Student: The target is a corrinoid adenosyltransferase from Chloroflexota: MTRVFSGTGDDGTTGLLGEARVPKYHPQPEAYGAVDEASAAFGLARAITRSKEIASITREIQQDLCHVMAELAASPEYREKFQKMTPERVRWLERQITTLGQTLQISNEFVIFGDSESSAAFNLARTIVRRAERVVAKLHLEGDVKYGTILQYLNRLSSLCFVLALWETQKGT
The starting antibody Fv is: VH: QVQLQQPGSELVRPGASVKLSCKASGYSITRLDSHWVKQRPGQGLEWIGNILPLFGIWNYNEKFKRKATLTVDTSSNTAYMELSSLTSEDSAVYFCTVNLLKYWGQGTSVTVSS VL: DVVMTQTPLSLPVSLGDQASISCRSSQSLVGSDGTNLLHWYLQKPGQSPKLLIYKASSRASGVPDRFSGSGSGTDFTLKISRVEAEDLGVYFCSQELVDPDTFGGGTKLEIK

Predicted structure:
């Protein structure tokens, strides 16, 4: 019997990574759900960009966000095994910002994105990442488990989204 | 109660591939990490890799990265491992185990005979 | 990879004896929360490994209290206070802190 749905969760609960179940409104599902939405926004941007380099960078971001979601979803017994977001991935984001930024004209003036679909898509992703960061920050500050490296990653990621949106504006024609 | 069912044995020829199954019951395999472990006769245990389908994560022991391919079919609640380019060194018992190596299948004995 | 070294490789005993098995890791197994990510398994002939002790000292469900685990960091011990026939088999330690997961070479507990 092949099914695309199971009915588990019809009672307003969801499973964490592992055996535990929680209400769907629990801070953990809220946090990894917000990151999942950010990943979907990158999927849209990747489908729109005509640059193979930008598409490759975007795919790596989505792979990193899979690890972020797993760490945020982890039950206590899974936490150590799936604590995979490292300072090296944060440094990888910084290298992308620097490398792409060297080819761009960046001013102090306010930028209104939307001159192309790809630039608009990366700017939308930026705002969704910033919202996901706020949700994770609440979980981090209010809970016993801390997510400092994830917060650094999401903070840098929003900066990279700005650079990507600008790159698509200046170079993506 | 998670239970894992594996076929008892597979006889395969050198150079062929085999796809080993691990059917779970009692819990959704998508919410548990699935692992595979190799044991050759009279030898210890070697971790091959794991898969976490909920978030699309795969990890392989470097030793097995070009030998094994891990997948999960969520509709049948079954984990799979495909072993390729089989040699006599691949003759072993292969266990599936889930939930951080807490629940184990009974193992599939793979024999590669020329 | 983290190397796990078990001693002895074979441990002959009489029923009712105390048994002690050592496991040493090539690096500390203390996780970020201060727990030791070291586990013990028993594999009886023809069977899969079964979890006995997790996080160095916690007994898995259904494991008799004659089994105890101790140690921290790099040095760990499994003790059986009074060996019974059902305890015979091969004991493995494992670590789950550092990918790839690694196992000790095993200790065969057998009758003298």
């Amino acid at each position: 019997m092949t099914r695309v749905f199971s009915g588990t969760g019809d009672d307003g609960t969801t499973g964490l990574l592992g055996e535990a179940r929680v209400p769907k409104y629990h801070p953990q599902p809220e946090a990894y759900g917000a990151v999942d939405e950010a990943s979907a926004a990158f999927g849209l941007a990747r489908a729109i960009t005509r640059s193979k380099e930008i598409a490759s960078i975007t795919r790596e971001i989505q792979q990193d966000l899979c690890h972020v979601m797993a760490e945020l979803a982890a039950s206590p017994e899974y936490r150590e095994k799936f604590q995979k977001m490292t300072p090296e991935r944060v440094r990888w984001l910084e290298r992308q910002i620097t490398t792409l930024g060297q080819t761009l004209q960046i001013s102090n003036e306010f930028v209104i994105f939307g001159d192309s679909e790809s630039s608009a898509a990366f700017n939308l992703a930026r705002t969704i990442v910033r919202r996901a960061e706020r949700v994770v920050a609440k979980l981090h500050l209010e809970g016993d488990v801390k997510y400092g490296t994830i917060l650094q990653y999401l903070n840098r990621l929003s900066s990279l989204c700005f650079v990507l949106a600008l790159w698509e504006t200046q170079k993506g024609t | 109660q998670v239970q894992l069912q594996q076929p008892g044995s597979e006889l395969v020829r050198p150079g062929a591939s085999v796809k080993l199954s691990c059917k779970a019951s009692g819990y959704s395999i998508t919410r548990l990490d699935s692992h595979w472990v190799k044991q050759r006769p009279g030898q210890g245990l070697e971790w091959i890799g794991n898969i976490l389908p909920l978030f699309g994560i795969w990890n392989y022991n470097e030793k097995f990265k070009r030998k094994a391919t891990l997948t999960v079919d969520t509709s049948s609640n079954t984990a799979y491992m495909e072993l390729s380019s089989l040699t006599s060194e691949d003759s072993a018992v292969y266990f599936c185990t889930v939930n951080l190596l807490k629940y184990w299948g009974q193992g599939t004995s793979v024999t590669v005979s020329s | 990879d983290v190397v796990m070294t078990q001693t002895p490789l074979s441990l002959p005993v009489s029923l009712g004896d105390q048994a002690s098995i050592s496991c040493r890791s090539s690096q500390s197994l203390v996780g970020s929360d201060g727990t030791n990510l070291l586990h013990w398994y028993l594999q009886k002939p023809g069977q899969s490994p079964k979890l006995l002790i997790y996080k160095a000292s916690s007994r898995a469900s259904g494991v008799p209290d004659r089994f105890s685990g101790s140690g921290s960091g790099t040095d760990f011990t499994l003790k059986i206070s009074r060996v019974e026939a059902e305890d015979l088999g091969v004991y493995f330690c494992s670590q789950e802190l550092v990918d790839p997961d690694t196992f000790g070479g095993g200790t065969k507990l057998e009758i003298k």
Where do they meet?

Tutor: Everything here, structures and outcomes alike, comes from prediction rather than measurement. Numbering is sequential along each chain; binder residues carry VH or VL, and all others are the target's.

VH Phe55 sits against a hydrophobic helical patch of Tyr32, Met69, Ala70 and Ala73. VH CDR-H1 follows the strand and loop from Gly15 to Gly18, while CDR-H3 reaches Glu19 and the helix bearing Tyr78. VL meets the charged side chains of Glu80, Lys81 and Lys84.

Student: Does the binder bind the target better with VL G31T/L37I?

Tutor: No, it is predicted to bind worse. In CDR-L1, VL Thr31 packs against Glu80, which the glycine only grazed, and VL Ile37 keeps the leucine's contact there. But backbone hydrogen bonds from VH Arg31 to Gly18 and VH Asp33 to Tyr78 disappear. The β-branched side chains may shift the fit, though neither can be singled out.

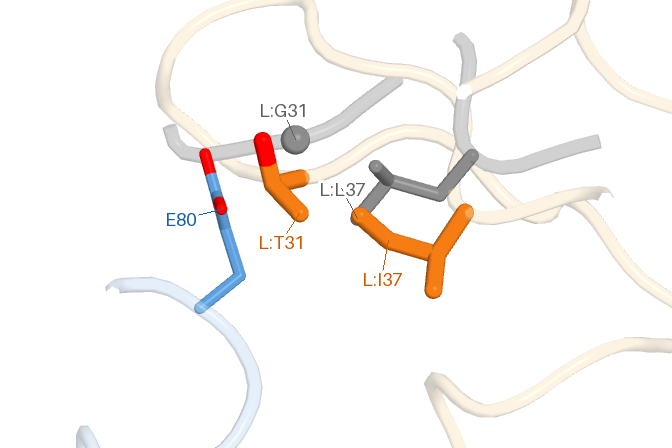
VL G31T/L37I beside Glu80, with old side chains gray, new ones orange and target residues blue. In every panel, a dashed line is a polar contact in that particular model; a bond that most other predictions lack is treated as absent in the text.

Student: Is VH F55L likely to be harmful to binding?

Tutor: Yes, likely very harmful. The phenylalanine in CDR-H2 covers the hydrophobic patch, and with leucine the model cannot place the binder confidently. A broad, flat ring probably fills that surface better than a smaller branched chain.

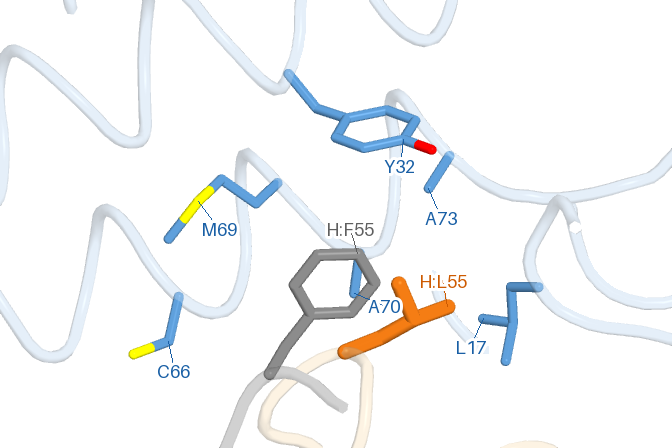
VH F55L overlaid on the earlier pose, near Tyr32, Met69, Ala70 and Ala73.

Student: How does predicted affinity change with VL T35V?

Tutor: It falls sharply. VL Thr35 has no stable target contact, and valine only brushes Glu80, yet VH Asp33 loses its hydrogen bonds and packing with Tyr78. Replacing a hydroxyl with a methyl may act indirectly on the pose in this design.

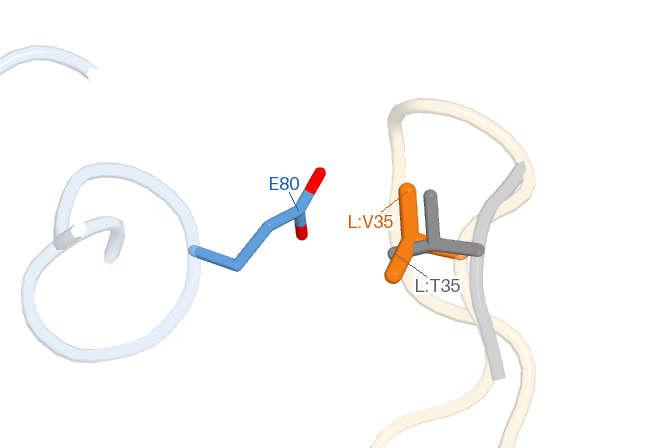
VL T35V near Glu80, with the old binder overlaid on the new pose.

Student: Following VH L52G/VL L37F, how does the candidate compare with the best design so far?

Tutor: It is predicted to bind far worse, with no reliable pose. Glycine removes the CDR-H2 side chain that lies against Leu17 and Phe82, while phenylalanine adds bulk where VL Leu37 meets Glu80. A cavity, crowding or both could be responsible.

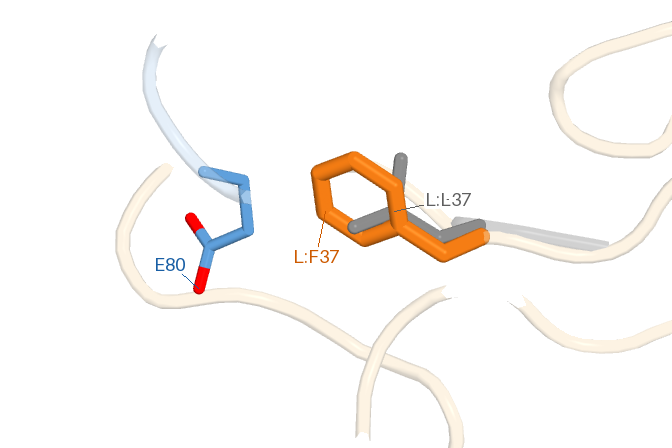
VL L37F overlaid on the earlier pose, beside Glu80.

Student: Does VH L32R/VL D33G help or hurt?

Tutor: It hurts predicted binding. VH Arg32 keeps the leucine's packing on Gly18 and adds a hydrogen bond to its backbone. VL Gly33 bonds to Glu80 through its own backbone, where the aspartate hardly reached. However, VH Arg31 loses its bond to Gly18 and VH Asp33 its bonds to Tyr78, which may outweigh those gains.

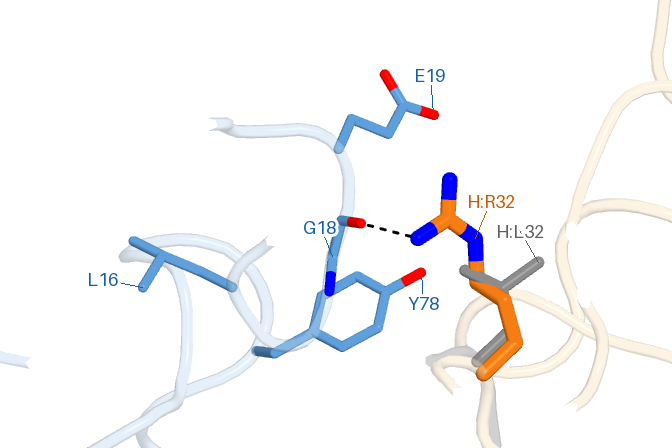
VH L32R among Leu16, Gly18, Glu19 and Tyr78.

Student: If we introduce VH W58F/VL E96D, should we expect improvement?

Tutor: Yes, improvement is expected, and this becomes the best design so far. Neither ring at VH 58 in CDR-H2 makes a lasting target contact. In CDR-L3, VL Glu96 grazes Glu77 and Lys81, whereas the shorter aspartate grazes only Lys81. Withdrawing an acid from Glu77 might ease repulsion, but the contacts do not establish which substitution matters.

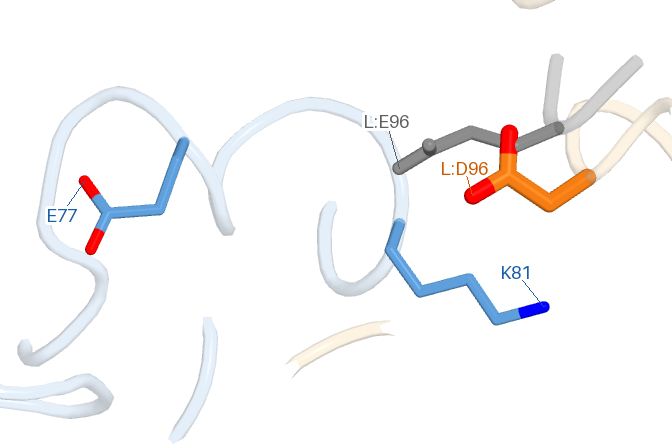
VL E96D near Glu77 and Lys81.

Student: Does it bind better with VH L54I/VL G31S?

Tutor: No, the prediction is much worse. VH Ile54 just reaches Leu17, where the leucine had no steady contact. VL Ser31 presses closer to Glu80 than glycine did, while VL Ser32 loses its backbone bond to that residue and VL Leu97 its packing. Both candidates that replace VL Gly31 decline, suggesting little room there, although each carries a second change.

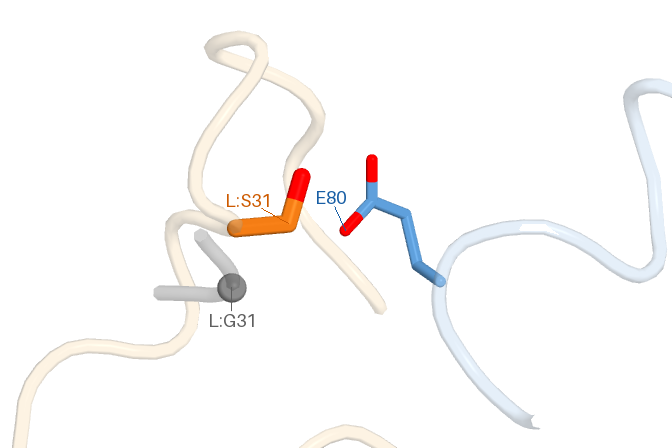
VL G31S beside Glu80.

Student: Is VH L32A/N50R likely to be harmful?

Tutor: Yes, a large loss is predicted. VH Ala32 gives up the leucine's packing on Gly18 and only skims Leu17. VH Asn50 lightly touches Lys81 and Phe82, but arginine brings positive charge close to Lys81 and Lys84, and the salt bridge from VL Asp99 to Lys84 is lost. Repulsion and poorer packing could both contribute.

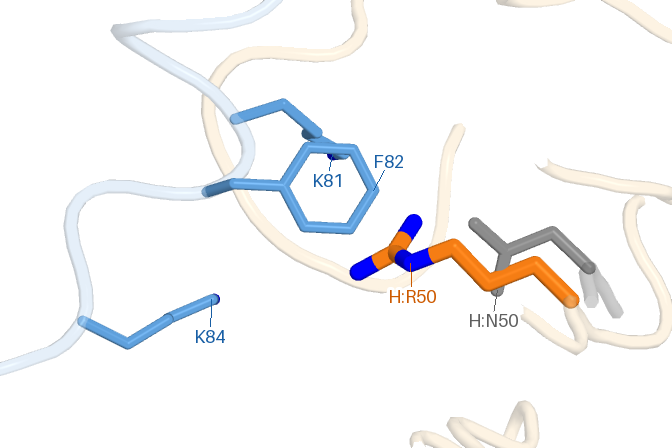
VH N50R near Lys81, Phe82 and Lys84.

Student: What happens to predicted affinity with VH F55L/VL S32K?

Tutor: It drops steeply. VL Ser32 hydrogen-bonds to Glu80 and Gln83; lysine instead lies against Gln83 and bonds to the Met85 backbone. VH Leu55 reaches the same hydrophobic patch as phenylalanine here, though VH Ile57 slips off His67. Since VH F55L also fares badly alone, touching the same residues probably does not mean fitting them equally well.

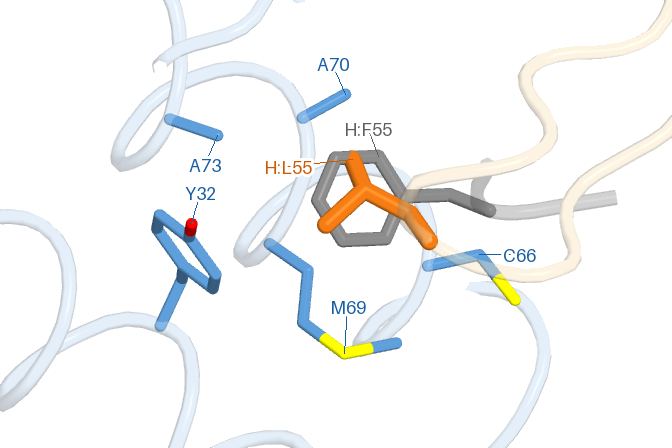
VH F55L against Tyr32, Cys66, Met69, Ala70 and Ala73.

Student: After VL D33E, how does the candidate compare with the best design so far?

Tutor: It is predicted to bind comparably and is not carried forward. The longer acid forms a salt bridge with Arg79 and a backbone bond to Glu80, while remaining near Glu80's negative charge. VL Ser32 loses a hydrogen bond to Glu80, and VL Leu37 and VL Leu97 lose their packing there, so gains and losses appear to cancel.

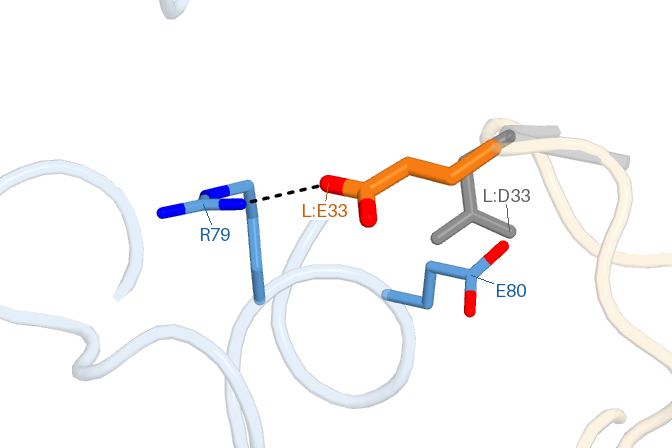
VL D33E beside Arg79 and Glu80.

Student: Does VH L101M help or hurt?

Tutor: It helps in the prediction, and joins VH W58F/VL E96D in the best design so far. Neither side chain at this CDR-H3 position consistently touches the target, and VH Asn99 actually loses packing against Glu19 and Tyr78. The contacts do not explain the gain; flexible methionine may simply sit better within the antibody.

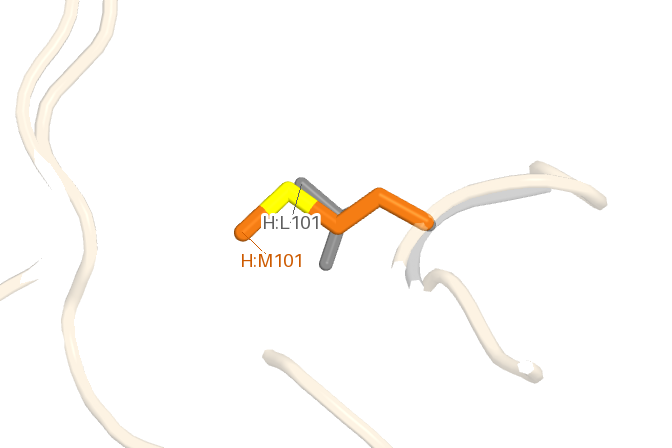
VH L101M, with no target residue close enough to draw.

Student: Should we expect improvement from VH D33E/VL D101A?

Tutor: No, expect a severe decline, with no dependable pose. VH Asp33 hydrogen-bonds to Tyr78 and packs against it and Phe82, an arrangement that an extra methylene could upset. Alanine also removes the acid through which VL Asp101 pairs with Lys81. The two effects cannot be separated.

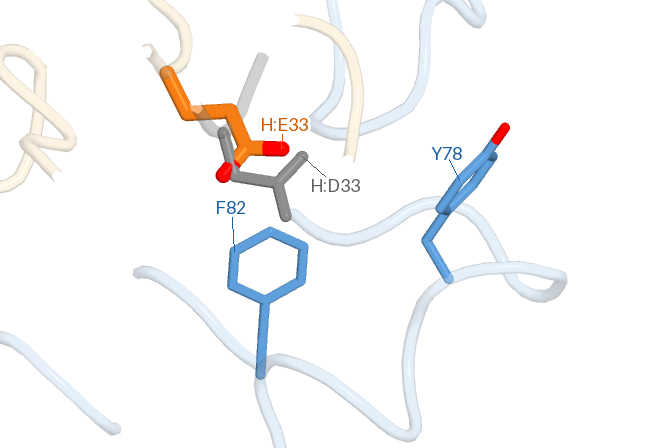
VH D33E near Tyr78 and Phe82.

Student: Is binding better with VH F55S?

Tutor: No, it is predicted to be far worse, and the model settles on no convincing complex. In the best design so far, the ring contacts Leu17 as well as the helical patch. Small, polar serine would leave that nonpolar surface largely uncovered, consistent with the decline seen for leucine.

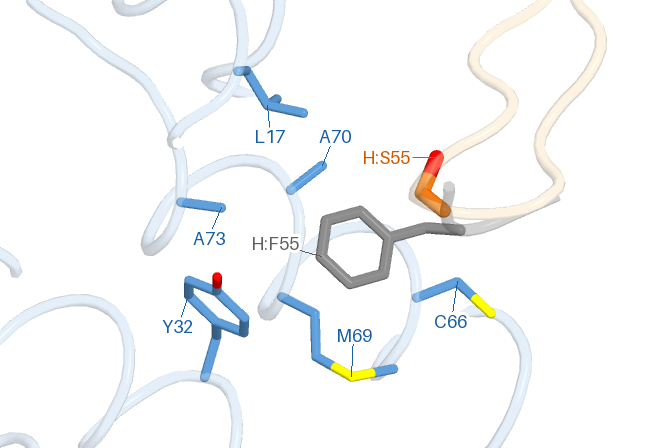
VH F55S overlaid on the earlier pose, near Leu17, Tyr32, Met69, Ala70 and Ala73.

Student: Is VL D101W likely to do harm?

Tutor: Yes, it is likely harmful. Tryptophan lies against Lys81 in place of the aspartate's salt bridge. VL Asp96 picks up a bridge to that lysine, but VL Asp99 loses its own, and VH Asp33 parts from Phe82. Aromatic packing seems a poor exchange for charge pairing here.

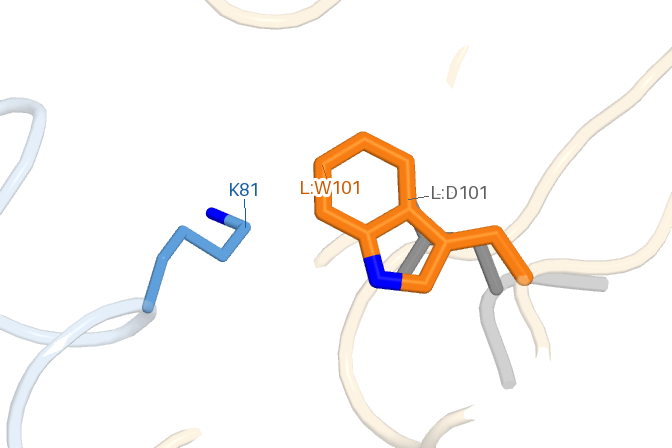
VL D101W beside Lys81.

Student: Describe the change in predicted affinity from VL D33E/T35V.

Tutor: It holds steady, so neither substitution is kept. VL Glu33 retains the backbone bond to Glu80 and adds packing on it and Arg79, while VL Val35 now rests against Glu80. VH Lys102 loses its salt bridge to Glu19, as VH Asn99 gains a hydrogen bond there. VL T35V alone is very damaging in the starting design, so its effect seems to depend on context: either VL Glu33 or the substitutions already adopted may cushion it.

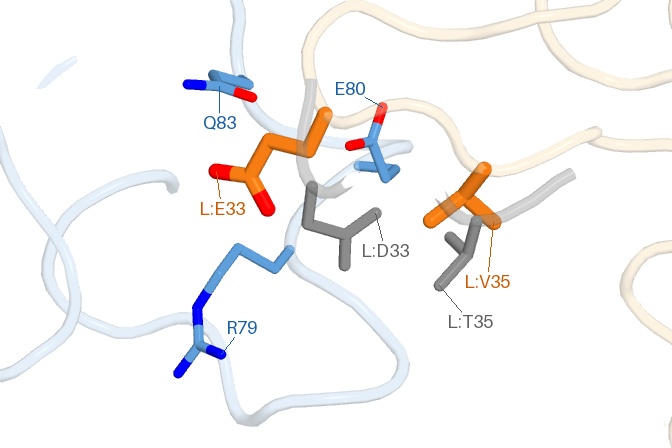
VL D33E/T35V near Arg79, Glu80 and Gln83.

Student: With VH L100E, how does the candidate compare with the best design so far?

Tutor: It is predicted to bind much worse, and its placement becomes uncertain. VH Leu100 in CDR-H3 nestles among Glu77, Tyr78 and Lys81. Those charged neighbors can mislead, since leucine probably uses their hydrocarbon stems and the tyrosine ring. Glutamate would sacrifice nonpolar packing and could repel Glu77.

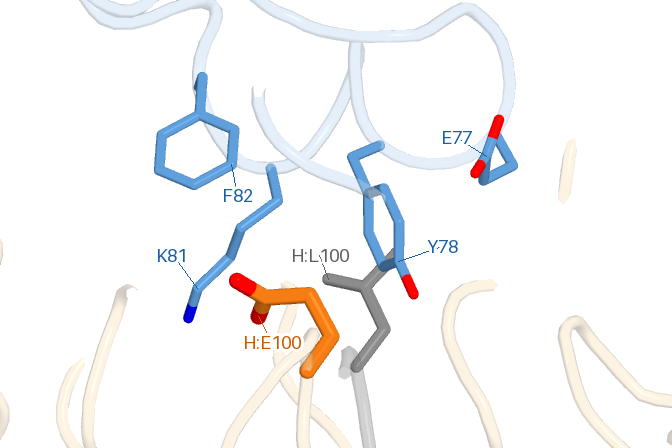
VH L100E overlaid near Glu77, Tyr78, Lys81 and Phe82.

Student: Does VH R31T/L100I help or hurt?

Tutor: It hurts greatly in the prediction, leaving no trustworthy pose. VH Arg31 hydrogen-bonds to Thr14 and the backbones of Gly15 and Gly18, and threonine lacks its reach. Isoleucine keeps VH 100 hydrophobic but branches nearer the backbone, possibly spoiling the fit against Tyr78. Either could account for the decline.

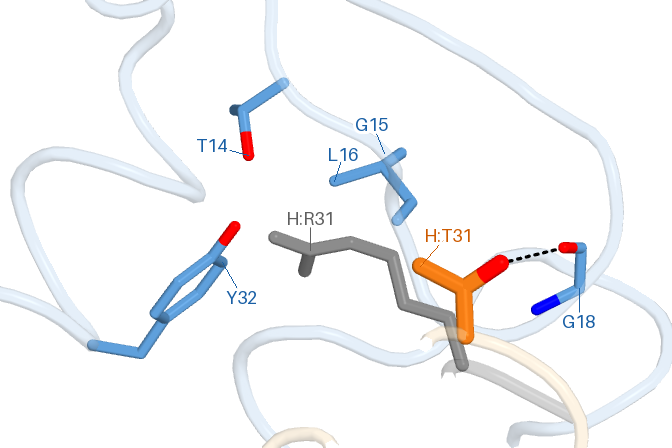
VH R31T near Thr14, Gly15, Leu16 and Gly18.

Student: Which design comes out best overall?

Tutor: The one carrying VH W58F/L101M and VL E96D: VH: QVQLQQPGSELVRPGASVKLSCKASGYSITRLDSHWVKQRPGQGLEWIGNILPLFGIFNYNEKFKRKATLTVDTSSNTAYMELSSLTSEDSAVYFCTVNLMKYWGQGTSVTVSS VL: DVVMTQTPLSLPVSLGDQASISCRSSQSLVGSDGTNLLHWYLQKPGQSPKLLIYKASSRASGVPDRFSGSGSGTDFTLKISRVEAEDLGVYFCSQDLVDPDTFGGGTKLEIK
It is predicted to bind better than the start, with moderate confidence in the interface.

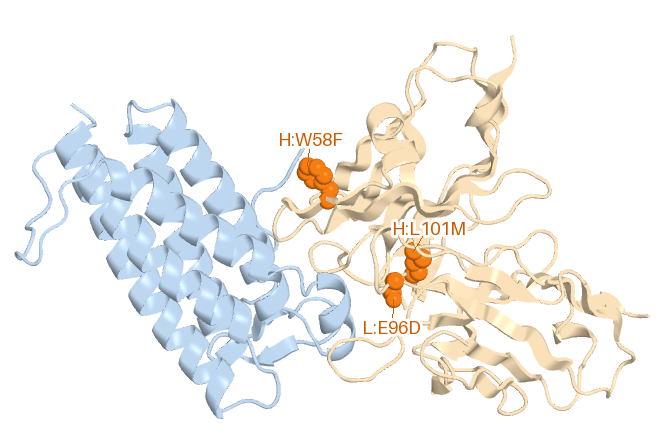
The final complex, with the target pale blue, the binder pale orange and side chains that differ from the start as orange spheres.

Student: So what does this target want from a binder?

Tutor: The predictions favor an aromatic ring at VH 55 over Tyr32, Met69, Ala70 and Ala73, leucine at VH 100 against Tyr78, and an acid at VL 101 facing Lys81. Single substitutions support each of these.

Paired substitutions give weaker support for keeping a long hydrogen-bond donor at VH 31, leucines at VH 32 and VH 52, and a short acid at VH 33 bonded to Tyr78. The modelled interface also uses VL Asp99 against Lys81 and Lys84, VH Lys102 and VH Tyr103 against Glu19, and VL Ser32 against Glu80.

The predictions argue against shrinking VH Phe55, charging VH 100 or, more tentatively, placing positive charge near Lys81 and Lys84. Extra contacts around Glu80 bring no predicted gain. What they favor is preserving the main contacts while making conservative substitutions at positions with little or no direct target contact.